Q: The target is a SiaC family regulatory phosphoprotein domain-containing protein from unclassified Bacteroidota, possibly just one domain of it.

Target: MIDTLEIKRKEDTPYVFMDADEGFIKIKGKSFPSDITGFYTPILEWLERYKNEGEKELNVNFLLDYFNTASSKIFLDFFYKLEEIDQLGKKIIINWYYPEDDDEILDIGEEYEGLVDIEFRHIAYEQEL

Starting binder: QEEEYEELVEEMELPNGILVEIYYNEDGTLYLRFYDKDGNVITVYVPEEERDEHVETTVRLFQ

Co-folded model of the target and the binder:
Amino acid sequence: MIDTLEIKRKEDTPYVFMDADEGFIKIKGKSFPSDITGFYTPILEWLERYKNEGEKELNVNFLLDYFNTASSKIFLDFFYKLEEIDQLGKKIIINWYYPEDDDEILDIGEEYEGLVDIEFRHIAYEQEL
Amino acid sequence: QEEEYEELVEEMELPNGILVEIYYNEDGTLYLRFYDKDGNVITVYVPEEERDEHVETTVRLFQ
Repeated sequence: MIDTLEIKRKEDTPYVFMDADEGFIKIKGKSFPSDITGFYTPILEWLERYKNEGEKELNVNFLLDYFNTASSKIFLDFFYKLEEIDQLGKKIIINWYYPEDDDEILDIGEEYEGLVDIEFRHIAYEQEL
Repeated sequence: QEEEYEELVEEMELPNGILVEIYYNEDGTLYLRFYDKDGNVITVYVPEEERDEHVETTVRLFQ
């Protein structure tokens, strides 16, 4: 049994919610932690448990306003582990949310999509007055 | 601004008070309009053929 992982949003780290029973992961906000390994190691360990014990299709939702280079490197590790899970027959779908007026976030999501063999959905959003 | 035809398909209120409206545009796109608790409006554009999954997923992003 894989316990739900919830990490509350902080100034420099995103909100994280990971639910194996529902097949749902949410990573939302900004990511520039001073201790990148300390923040993301529990998340990567959760995915390793999911690789071994998970059963559901997993929808992984990224809604990031900002992230630094260290975070982008860790996200690549995150995507590689998701690819391992997908190759075992546990379907992975990445929902990459981007502001419709921000080509940079979209371009980064497309770059990740080109590096791994998993399904990406690029979902535009806008904030109105 | 060109006047858009849009059709409200569904609306719901989340337990946290966020109102969600679902619209179908004339061009075949579907979008979700969220009225958050700070008064901001956020619009998310989704493919029609995966509507139910996108609605459920996006709604959970605001919980």

A: Every structure and outcome here is a computed view of the interface, with nothing measured in a laboratory.

Q: The first mutant is E50L/E53M/R60Q, in a binder loop and helix. Does it favour binding or disfavour it?

A: The start has no reliable placement on the target, so the old residues have no known partners. The predicted answer is neither. Removing these charges leaves the placement uncertain, and the start remains the incumbent.

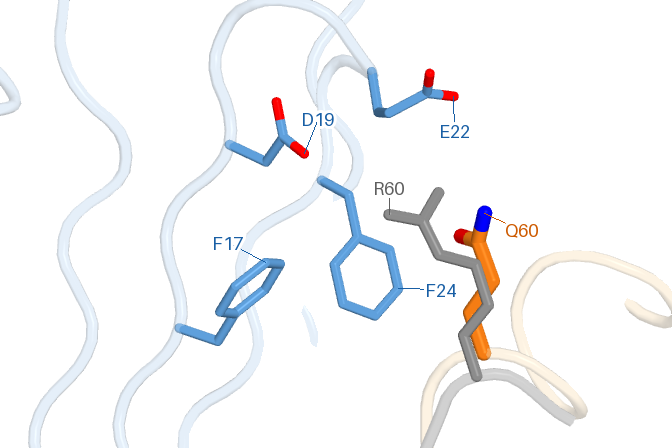
R60Q near target F17, D19, E22 and F24, with old side chains gray, new ones orange and target residues blue. Only one of the repeated predictions is pictured each time, with dashes for its possible hydrogen bonds; some don't hold up in repeat predictions, and the text doesn't count them.

Q: V41R/T43K/T58W puts long positive side chains in the binder's fourth strand and a bulky ring in the helix. Is it going to bind worse?

A: Yes, it is predicted to. The lost valine and threonine branch at the beta carbon, which suits strands, but neither design docks reliably enough to show a cause.

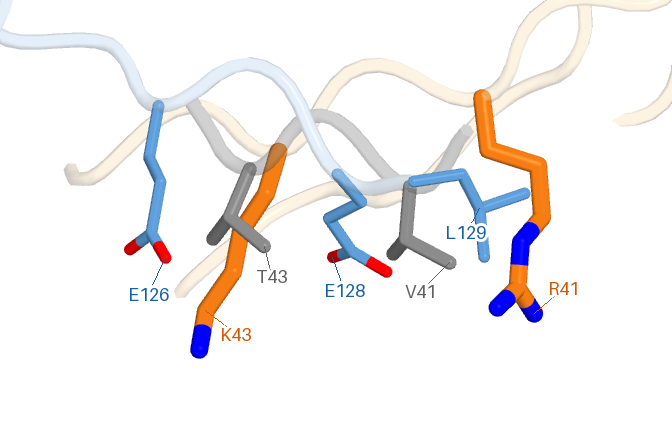
T43K and V41R beside target E126, E128 and L129.

Q: Does E53D/H54W/L61K, all in the helix, impair binding?

A: Yes, predicted binding is impaired. Contacts are unclear before and after, so no single change can be blamed.

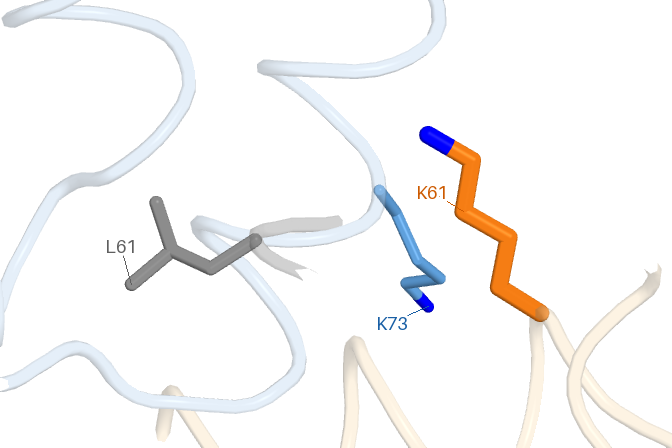
L61K near target K73, with the old binder laid onto the new pose.

Q: V44L alone lengthens a strand side chain. Does that help or hurt?

A: It hurts in the prediction, still without a settled pose. Leucine moves the branch away from the backbone and may suit this strand less well.

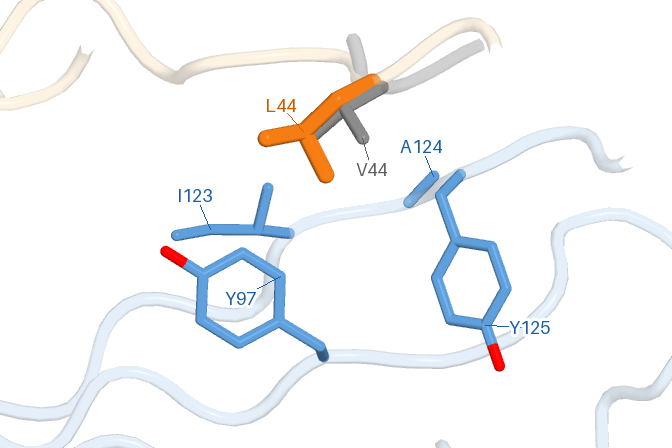
V44L with target Y97, I123, A124 and Y125.

Q: Y45F/E50I/Q63P removes a strand hydroxyl and a loop charge, and ends the chain in proline. Should binding be weaker?

A: No, it is expected to be about equal. The binder still finds no definite position, and the start stays.

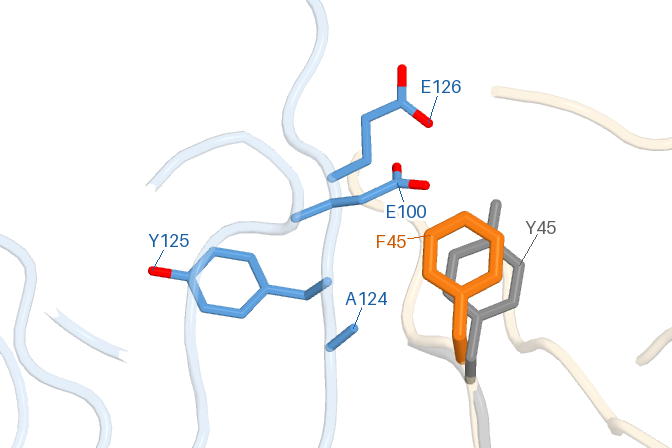
Y45F with target E100, A124, Y125 and E126.

Q: Does T43V/Y45F/R60K, which makes the strand greasier and keeps the helix's positive charge, damage binding?

A: No, the computed result hardly moves. The pose remains uncertain, and these changes are dropped too.

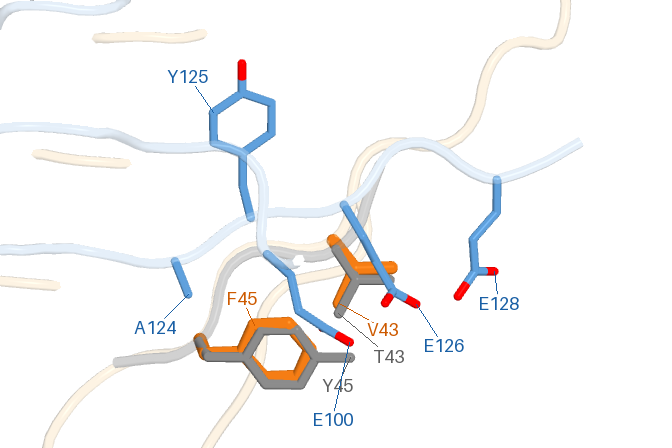
Y45F and T43V with target E100, A124, Y125, E126 and E128.

Q: R33Q/L61F/F62E alters the third strand and the end of the helix. Is that favourable or unfavourable?

A: Unfavourable, as modelled. Trading phenylalanine for glutamate could cost hydrophobic packing, but there are no dependable contacts to confirm it.

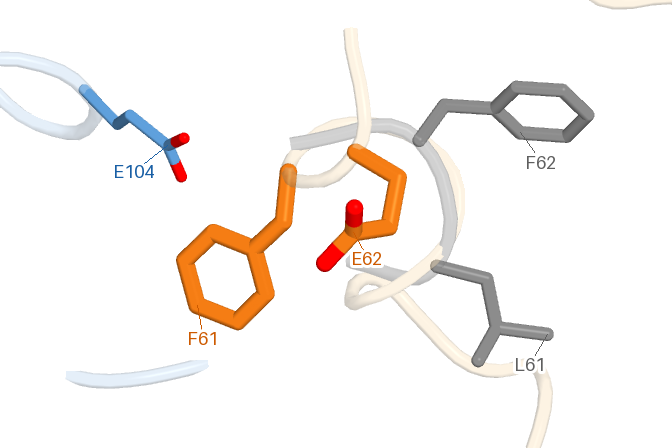
L61F and F62E near target E104, with the old binder laid onto the new pose.

Q: I42L/E50D/E53T touches strand, loop and helix. Will it bind less well?

A: No, it is predicted to bind about equally, again without a trustworthy pose. The start is still the incumbent.

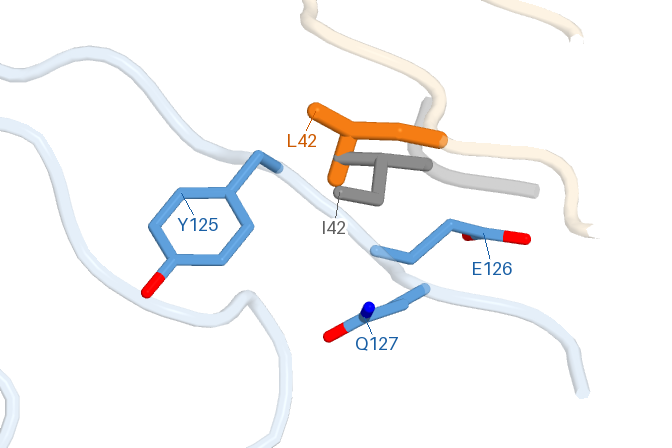
I42L beside target Y125, E126 and Q127.

Q: V46I adds one carbon to a fourth-strand residue with no established partner. Does it impair binding?

A: No, it greatly improves predicted binding and becomes the incumbent. The binder now settles with its fourth strand paired against the target's last strand and its helix across the neighbouring sheet. Yet I46 makes no steady contact with the target, so contacts do not explain the gain. It may improve the binder's own packing.

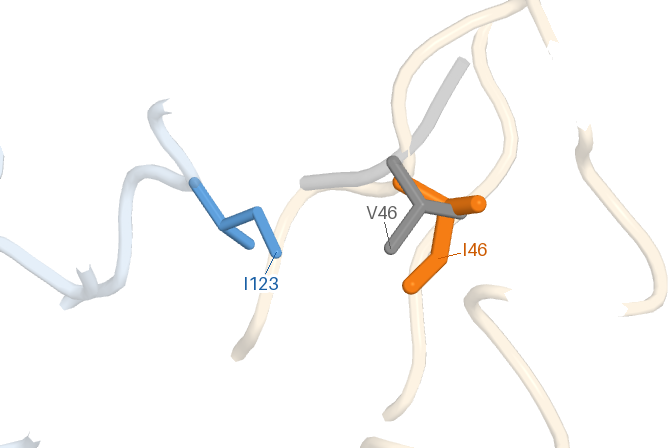
V46I near target I123.

Q: Next is T43A. Binder T43 shares a backbone hydrogen bond with target E126. Does alanine favour binding or disfavour it?

A: It strongly disfavours it in the prediction, and the defined pose is lost. Alanine has the same backbone groups but less preference for strands, so threonine probably helps hold them in position for pairing.

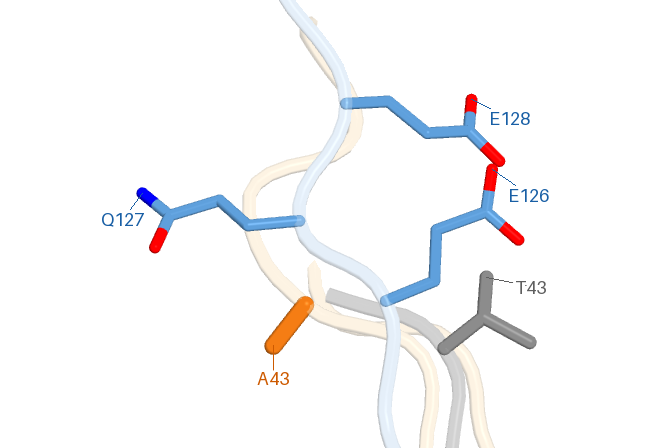
T43A with target E126, Q127 and E128, the mutant laid onto the earlier design's pose.

Q: Now V41K/V44N/T57V. Binder V41 pairs its backbone with target E128 and rests against it, V44 packs against target Y97 and Y125, and T57 grazes target F24, N61, N95 and Y97. Is this one going to bind worse?

A: Yes, far worse by prediction, with no reliable placement left. Polar asparagine seems a poor match for those aromatic rings, and the strand loses two branched residues, though the changes cannot be separated.

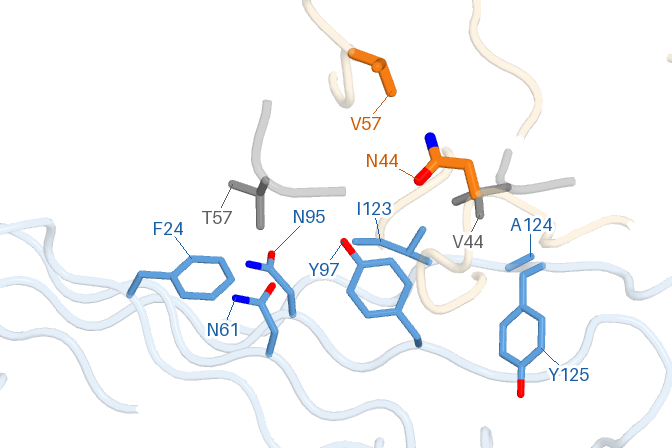
V44N and T57V with target F24, N61, N95, Y97, I123, A124 and Y125, the mutant laid onto the earlier design's pose.

Q: Binder E53 forms a salt bridge with target R121 while lying near the like charge of target E57. Does E53D impair binding?

A: Yes, predicted binding is severely impaired. D53 loses the bridge but stays close to target E57. Binder E50 picks up a bridge to R121, which does not make up for it. Glutamate's extra reach appears to matter.

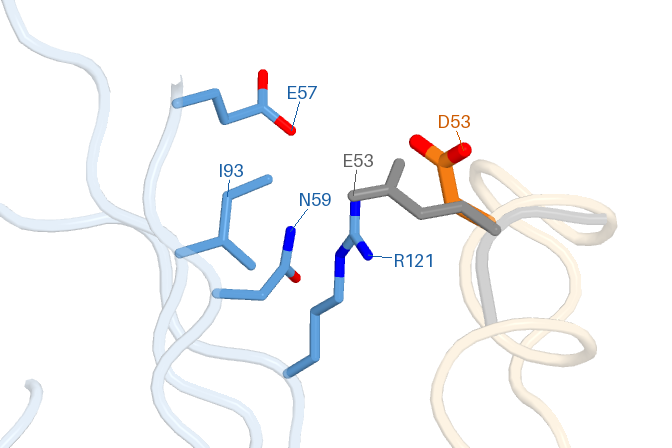
E53D among target E57, N59, I93 and R121.

Q: E53N/F62A/Q63R changes that same bridging glutamate, along with binder F62, which lies against target L63, and Q63, which brushes target K26. Help or harm?

A: Large predicted harm, and the pose dissolves. Asparagine cannot form the salt bridge, and alanine offers little hydrophobic surface. The first point fits the E53D result, but any of these changes could contribute.

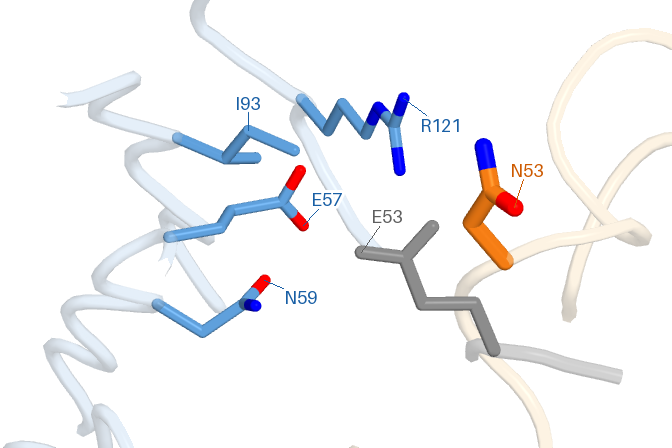
E53N among target E57, N59, I93 and R121.

Q: Consider E49I/T57N/R60K. Binder E49 has no steady partner, T57 only skims the sheet, and R60 bridges to target E22 and lies against target F24. Will binding be worse?

A: No, it is predicted to be better, and all three changes enter the incumbent. N57 hydrogen-bonds to target N61 and Y97. K60 keeps arginine's contacts and adds a hydrogen bond involving backbone with target K26, while I49 has no steady target contact. Asparagine's amide, both donor and acceptor, plausibly suits this polar patch, though its share is not isolated.

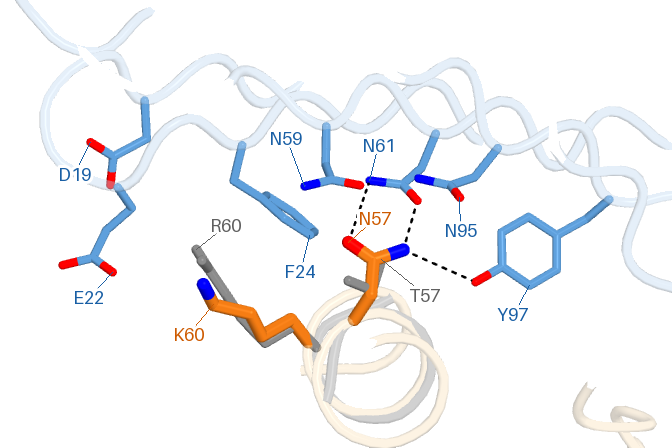
R60K and T57N with target D19, E22, F24, N59, N61, N95 and Y97.

Q: Binder V41 still pairs with and leans on target E128. Does V41T weaken binding?

A: No, predicted binding is left about intact. T41 keeps the backbone bond but loses the packing. Binder N40 now touches target L129 and binder Y45 packs against target E126, while binder K60 loses its bond to target K26. Threonine's similar branched shape may be enough here. The incumbent keeps valine.

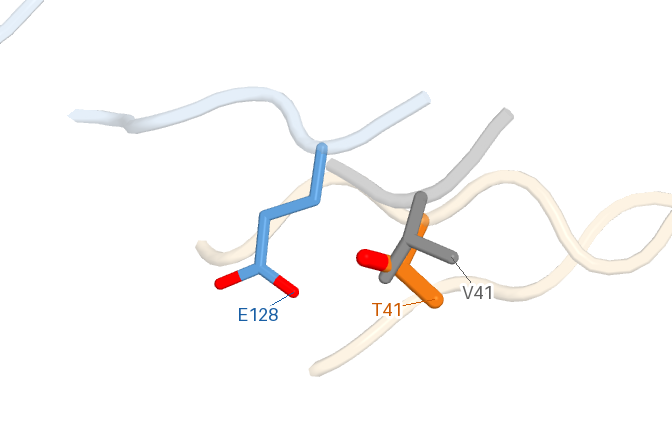
V41T beside target E128.

Q: Next comes V44I/Y45W/H54R. Binder V44 sits against target Y97 and Y125. Y45 pairs with and packs against target A124 and hydrogen-bonds to target E126, and H54 rests on target R121 and I123. Favourable or not?

A: Unfavourable, the prediction says. I44 keeps only Y97, W45 loses its hydrogen bonds and just grazes I123 and A124, and R54 puts positive charge against R121. Binder N57 gains packing on target N59 but loses its bond to Y97, and binder P47 and F62 come away from target I123 and L63, respectively. Extra bulk and repulsion may together pry the interface apart.

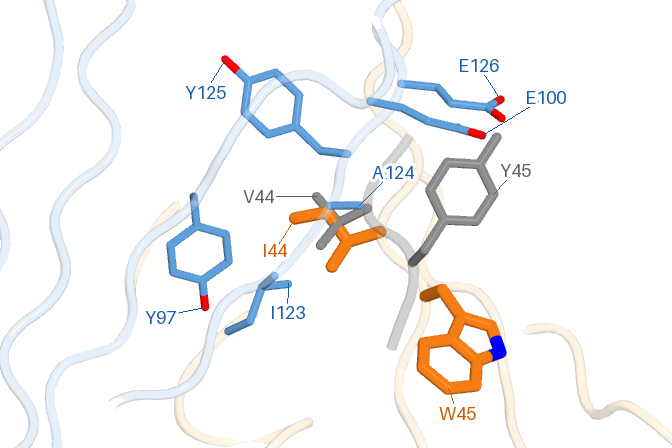
V44I and Y45W with target Y97, E100, I123, A124, Y125 and E126.

Q: Y45I/E50D/H54N revisits binder Y45 and H54, with those same partners, and changes E50, which only brushes target R121. Is it going to bind worse?

A: No, better in the prediction, and it becomes the incumbent. I45 retains the backbone bond and packing at target A124, though the bond to E126 goes. D50 packs against target R121 and forms a salt bridge with it, despite nearby target E119. N54 keeps only the I123 contact, and binder K60 loses its bond to target K26. The added bridge and a strand-friendly isoleucine are plausible reasons, but neither is isolated.

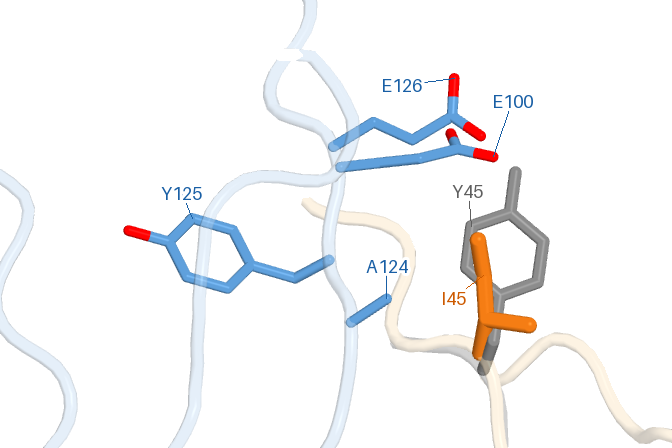
Y45I with target E100, A124, Y125 and E126.

Q: Which design is best overall?

A: That last mutant, carrying Y45I/V46I/E49I/E50D/H54N/T57N/R60K. Its interface is confidently modelled, and its predicted binding is far better than the start's.

Final binder: QEEEYEELVEEMELPNGILVEIYYNEDGTLYLRFYDKDGNVITVIIPEIDRDENVENTVKLFQ

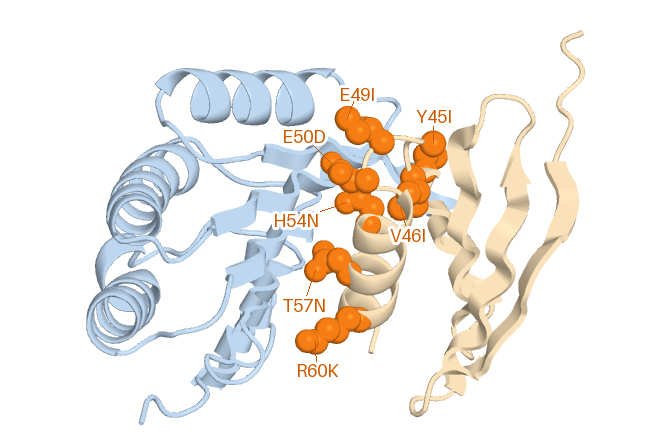
The whole final complex, with the target pale blue, the binder pale orange and side chains that differ from the start as orange spheres.

Q: What does this target want from a binder?

A: The predictions favour a strand that extends the target's sheet, with binder positions 41, 43 and 45 pairing backbones with target E128, E126 and A124. Beta-branched residues suit these positions. Binder I42 packs against target Y125 and Q127, V44 fits against target Y97 and Y125, and isoleucine at 46 appears to help indirectly.

Around target R121, they favour acids of the right reach, with glutamate at binder 53 and, less certainly, aspartate at 50, beside a neutral N54 on target I123. Along the helix, polar N57 bonds to target N61 and Y97, T58 also bonds to Y97, and positive K60 meets target E22 and F24. Hydrophobic L61 covers target K26, N61, L63 and Y97, with binder F62 also on L63.

The predictions argue most clearly against alanine at binder 43 and aspartate at 53, and also against leucine at 44. On evidence from combined changes only, they discourage long positive residues at 41, asparagine or isoleucine at 44, tryptophan at 45, arginine at 54 and loss of the ring at 62.